Q: What is the target, and where is the site?

A: It is a DUF2203 domain-containing protein from Actinomycetota, or possibly one domain of it. The modelled site is mostly helical, with some strand and loop.

Q: Here is the target sequence: MGRIFTVEEARALMPALLERADEFVSLRGDLAELVRDLREHGVSESGGLPEAKAFEARLDEILGWFEAHGIEIKGVAPLLVDFPSVLDGVSVRLCWLEGDRDLAWYHREDLGFAGRRPLRRA

The starting binder is this nanobody: QVQLVESGGGLVQAGGSLRLSCAASGSIRIGNPMGWYRQAPGKQRELVAAIFFGDLIIYADSVKGRFTLSRDNAKNTVYLQMNSLKPEDTAVYYCNVLSRGDYWGQGTQVTVSS

Here is the predicted structure of the unmutated complex.
């Protein structure tokens, strides 16, 4: 059973979310470069398999933060997360996609990202 | 709790092929890294192949060009296509979720006869 957020509650978490998302994106890029170099050259300036596993573990810890707060993870490349919510009696997801500057979108629970619409102005 | 079910092992002649499958279920996140290790009698368990975020794959040098790892994200399943098998590939093959602690499957025996 997941947490249900008001828009205000979800927006209050945005500074913390953006901080974690920035770290996630940075580490994901570091991992991608490390793994690609290991695959193509057998070596990397950033290390080997143990370092790749460490990057993965840290990325997983960050994803754990989202889940611990009741935020649903819908994608990781790009990062896409949803806050379960209810607007006007309808079950929705307040959604944030990597690159969004704030929480400004939602979609009905039954439609997914394709049904994404702007949140109303406060 | 993560559950891992390996299948596809068996006895095959050198030069032959096998396809291993590992289905993951339970508390697994989209994009969690998965891979295959193997352990021959009297030897340490070693990495064979692993798939990371974005379907980036690493292979052990001893299997490059012969083994192919793939993933079906919709089924949380990884496959190891093993071609041009050699007697030294004989081992128990284990599936693992690399980022979620030491979740291991029961293993599947691969025996390559000369």

How are edits judged?

A: Structures and outcomes alike are computed, and no experiment supports them. Each variant is compared with the reference, the best design so far. Numbering is sequential along each chain, with no antibody scheme.

Q: What does R29H do in the binder's CDR1?

A: The starting design has no reliable pose, so R29 has no assignable contacts. The edit is predicted to be harmful. The variant's placement is also uncertain, leaving the loss unexplained.

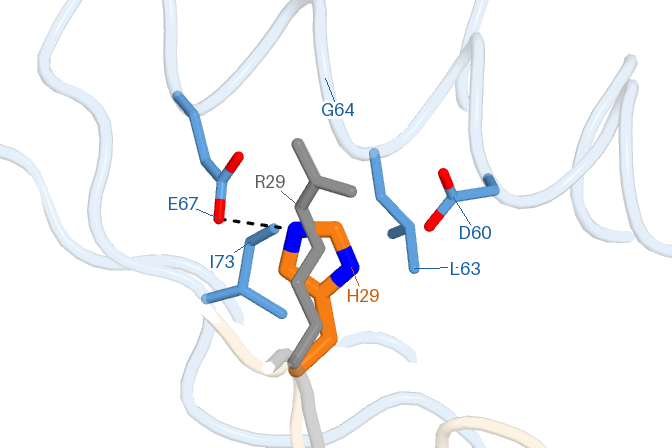
R29H near target D60, L63 and E67, with the old side chain gray, the new one orange and target residues blue. Only one of the repeated predictions is pictured each time, with dashes for its possible hydrogen bonds; only those that persist from model to model count as bonds in the text.

Q: And L56K, in CDR2?

A: Binder L56 likewise has no dependable partners, and lysine is predicted to be harmful. No clear pose emerges, though a positive charge may be unwelcome here.

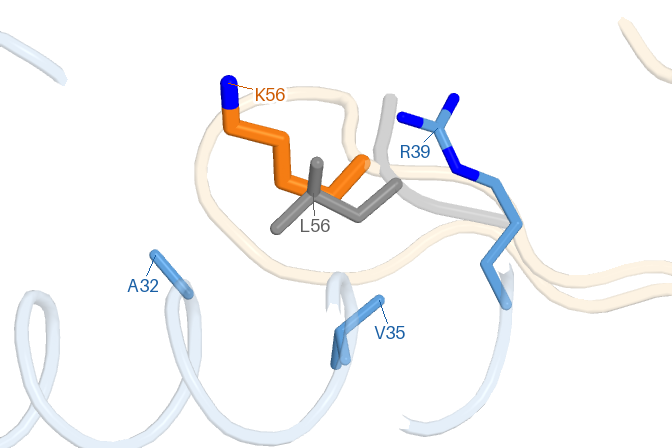
L56K beside target A32, V35 and R39.

Q: What about R29I?

A: With the arginine's contacts still unknown, this is predicted to be harmful. The complex stays unresolved; losing a long polar side chain could be the cost.

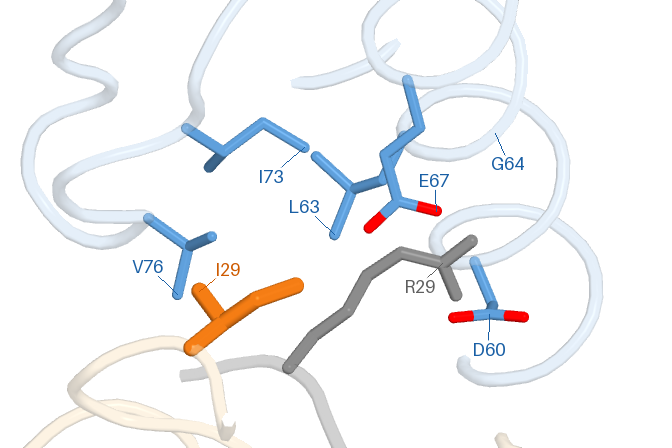
R29I with target D60, L63, E67 and V76.

Q: R29G removes that side chain altogether. What follows?

A: Glycine is also predicted to be harmful. It adds backbone flexibility, but without a trustworthy pose the cause remains open.

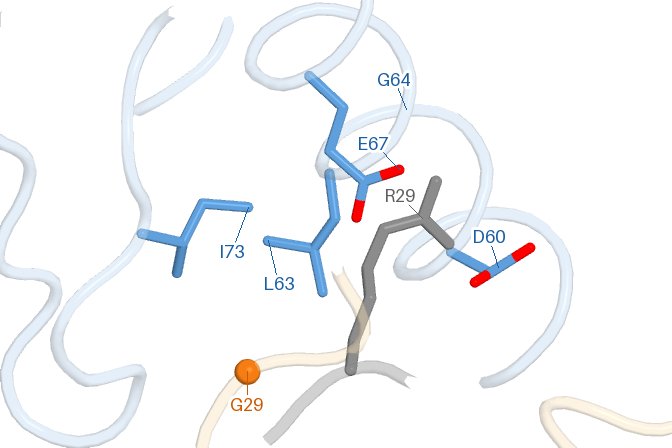
R29G near target D60, L63 and E67.

Q: How does R29K fare?

A: It too is predicted to be harmful, and the placement remains doubtful. Since lysine is also positive, charge alone apparently cannot replace arginine.

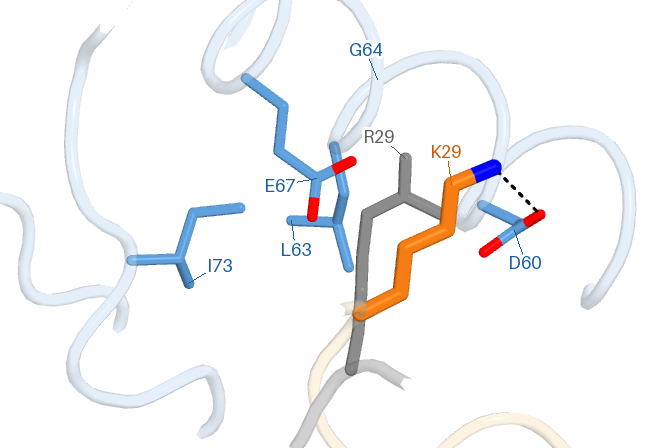
R29K alongside target D60, L63 and E67.

Q: What happens with F53D, in CDR2?

A: Binder F53 has no established contacts, and aspartate is predicted to be harmful. The variant cannot be placed reliably, but the position may need a nonpolar group.

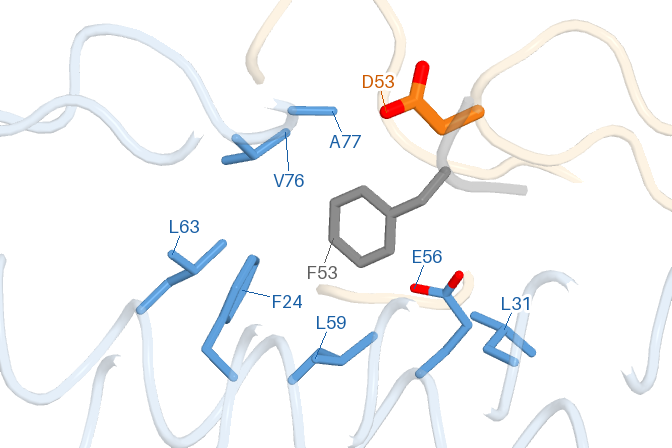
F53D among target F24, L31, E56, L59 and V76.

Q: And F53E?

A: The longer acid is predicted to be harmful as well, again without a settled pose. That fits a dislike of negative charge here.

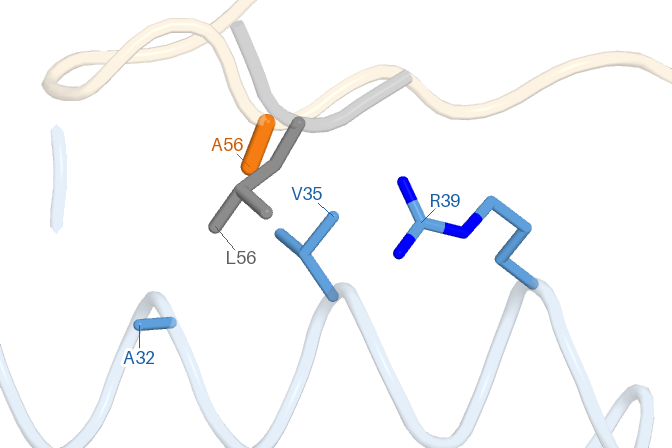
F53E among target F24, L31, E56, L59 and V76.

Q: What does L56A do?

A: Trimming this binder leucine, whose partners are still undefined, is predicted to be harmful. No contacts can be trusted, though alanine may simply offer too little surface.

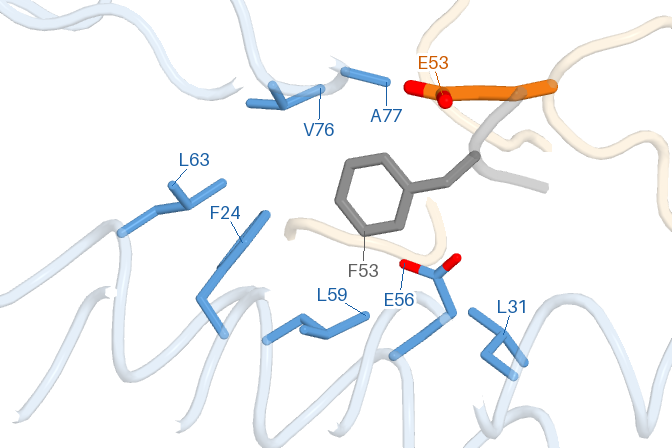
L56A beside target A32, V35 and R39.

Q: What about P33A, in CDR1?

A: The proline has no assignable contacts. The edit is predicted to be helpful, and this variant becomes the reference. A credible pose appears, with binder A33 resting against target E56 and hydrogen-bonding to it through the backbone. Proline lacks a backbone NH, so alanine plausibly supplies a missing donor.

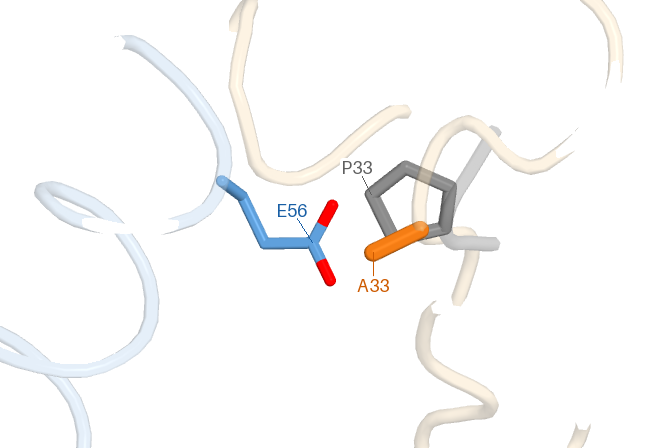
P33A next to target E56.

Q: With A33 in place, what does R29H do?

A: Binder R29 now forms salt bridges with target D60 and E67 and lies against L63 and E67. Histidine is predicted to be harmless, with about the same result, so the reference stays. It hydrogen-bonds to both acids and keeps the packing, which may compensate for the salt bridges. Binder S99 loses contact with target A57.

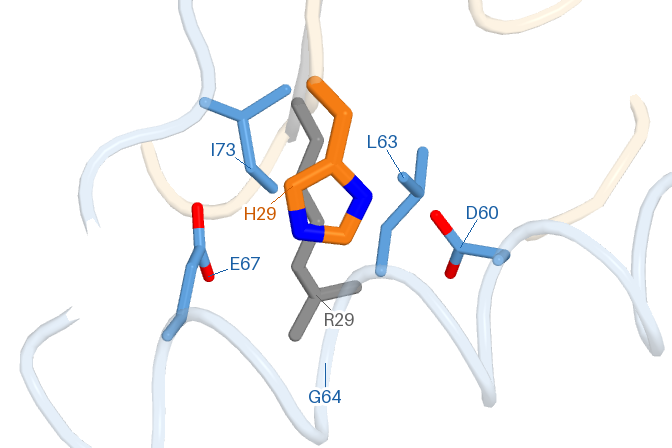
R29H with target D60, L63 and E67.

Q: And R29P?

A: Replacing that same salt-bridging arginine is predicted to be very harmful. The pose becomes uncertain again, perhaps because proline cannot donate hydrogen bonds to the acids and also constrains the loop.

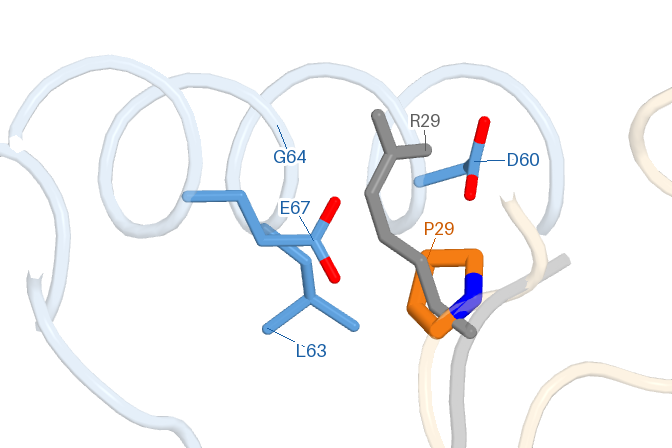
R29P near target D60, L63 and E67.

Q: What comes of F53I?

A: Binder F53 touches target L31, E56, L59, L63 and V76, and its backbone hydrogen-bonds to that E56. Isoleucine is predicted to be very helpful and joins A33 in the reference. I53 nestles against target F24, R28 and V76, without the backbone bond. Binder F52 and S99 lose contact with target E56, and S99 with target A57. The smaller, branched side chain may fit this nonpolar patch better, though the contacts alone do not explain so large a gain.

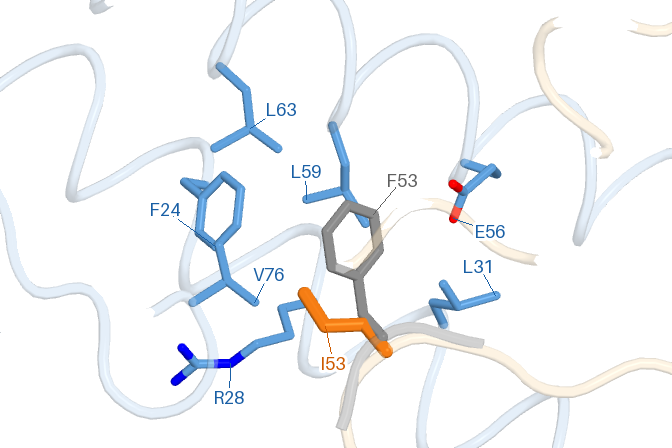
F53I amid target F24, R28, L31, E56, L59 and V76.

Q: What about its neighbour, with F52E?

A: Binder F52 sits against target L31, V35 and A52. Glutamate is predicted to be very harmful, and no reliable pose remains. Burying a charge against those nonpolar side chains is probably costly.

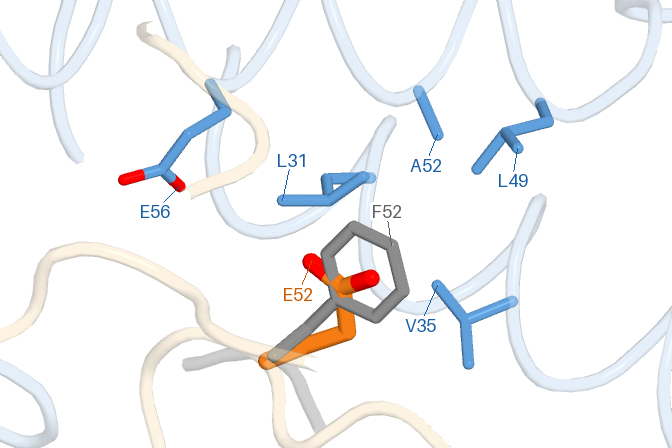
F52E facing target L31, V35 and A52.

Q: How does R29N compare with the reference?

A: Binder R29 still pairs with target D60 and E67, and the edit is predicted to be very harmful. Asparagine keeps the packing against target L63 and E67 but bonds to neither acid. New contacts appear, with binder I30 touching target G75 and binder Y37 hydrogen-bonding to target K53, yet they do not compensate. Taken with histidine, this suggests that polar bonds to the acids matter.

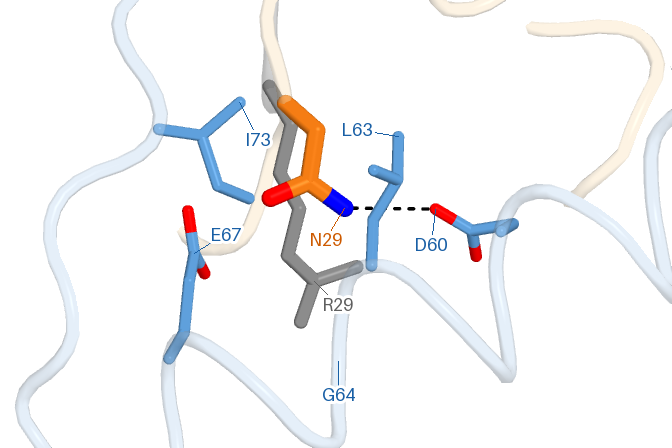
R29N beside target D60, L63 and E67.

Q: And I53P?

A: Binder I53 contacts target F24, R28 and V76. Proline is predicted to be harmful. It touches only target L31, so it likely leaves the patch underfilled.

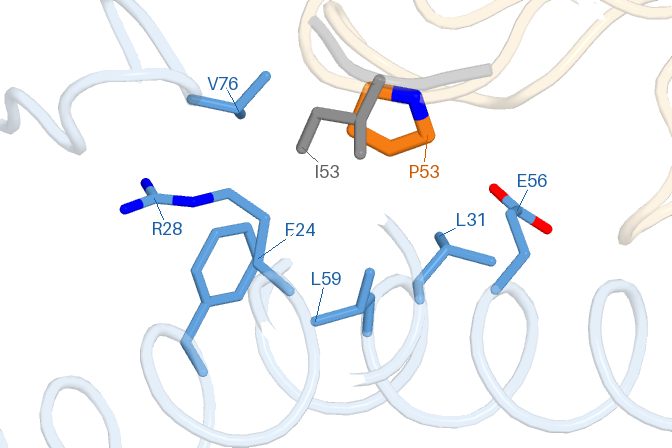
I53P with target F24, R28, L31 and V76.

Q: What does A33V change?

A: Binder A33 has its packing and backbone bond with target E56. Valine is predicted to be very harmful. Both interactions persist, so the contacts give no explanation; a branched side chain might crowd or strain the loop.

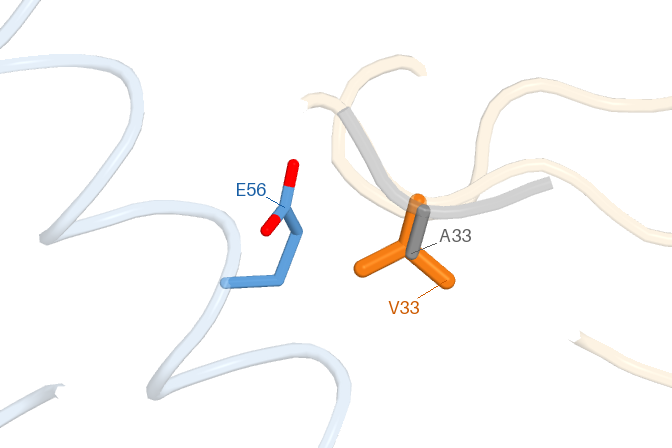
A33V next to target E56.

Q: What about I57L, in CDR2?

A: Binder I57 only grazes target V35 and R39. Leucine is predicted to be harmless, and the reference is unchanged. It brushes the same residues, while binder Y37 gains a hydrogen bond to target K53. Such a peripheral position probably accepts either shape.

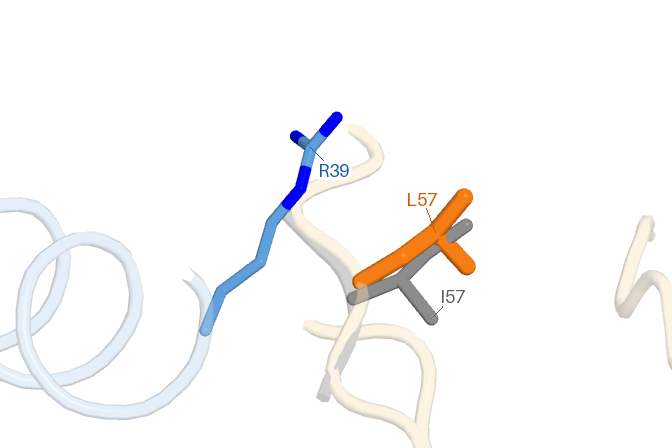
I57L near target R39.

Q: How does L56E fare?

A: Binder L56 leans on target A32 and V35. Glutamate is predicted to be helpful and is carried into the reference. It keeps those contacts and adds packing and a salt bridge with target R36. Reach combined with complementary charge is the likely reason, consistent with the earlier lysine and alanine results. Elsewhere, binder R29 gains a hydrogen bond to the backbone of target D60, and binder I53 trades target R28 for packing and a backbone bond with target E56.

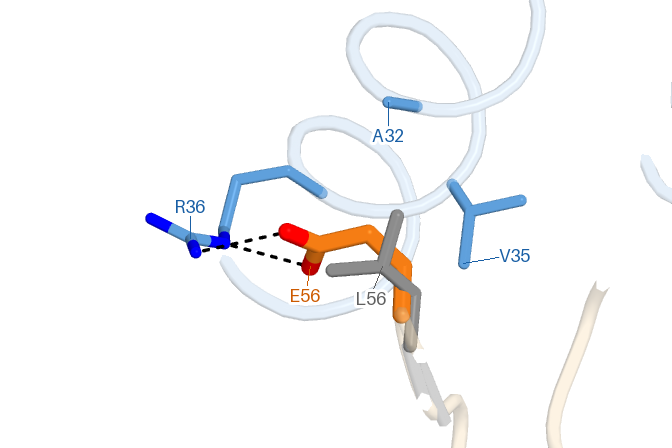
L56E alongside target A32, V35 and R36.

Q: And I30F, in CDR1?

A: Binder I30 rests on target I73. The edit is predicted to be harmful. The ring lies against target K74, G75 and V76 instead, while binder R29 loses its bond to the target D60 backbone and binder I53 loses target F24. The extra bulk may nudge both loops out of position.

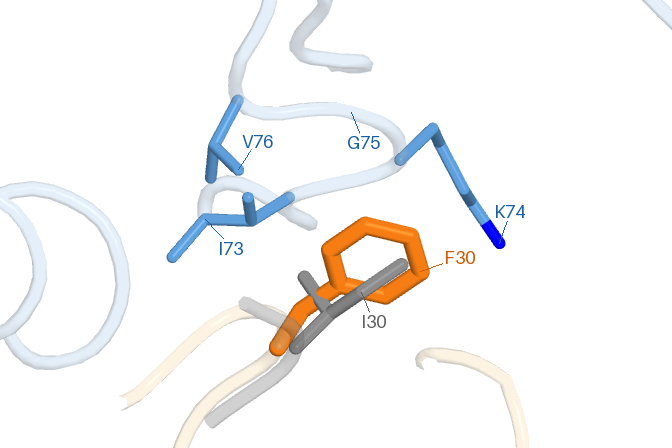
I30F with target I73, K74, G75 and V76.

Q: Which design is best overall?

A: The one carrying P33A, F53I and L56E, whose interface is confidently modelled and predicted to be far better than the start's: QVQLVESGGGLVQAGGSLRLSCAASGSIRIGNAMGWYRQAPGKQRELVAAIFIGDEIIYADSVKGRFTLSRDNAKNTVYLQMNSLKPEDTAVYYCNVLSRGDYWGQGTQVTVSS

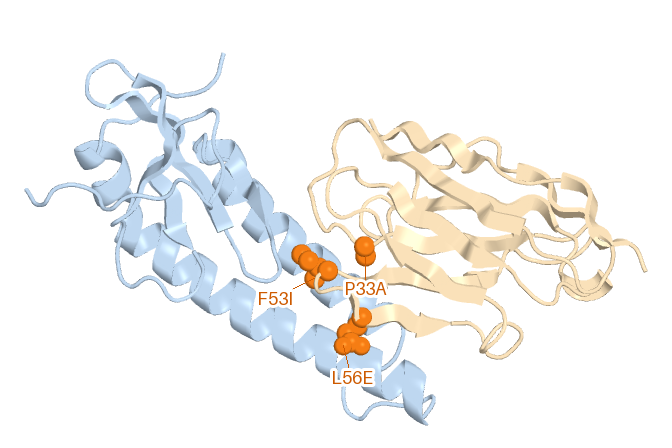
The whole final complex, with the target pale blue, the binder pale orange and side chains differing from the start as orange spheres.

Q: What does this target want from a binder?

A: The predictions favor snug nonpolar packing flanked by complementary charges. Binder F52 covers target L31, V35 and A52, while the branched I53 fits against target F24, L59 and V76. Binder position 29 needs to bond with target D60 and E67, as arginine does; histidine matches it only after P33A. Binder position 33 suits a small residue whose backbone can bond to target E56, and binder position 56 suits an acid that reaches target R36.

Unedited binder residues add modelled support: N32 and R100 bond to target D60, and K64 to the backbone of target R39, while L47, I58 and L98 touch target L49, V35 and K53, respectively.

On the binder, the predictions argue against acids at 52 or 53, proline at 29, 33 or 53, valine at 33, phenylalanine at 30, lysine or alanine at 56, and glycine, isoleucine, lysine or asparagine at 29.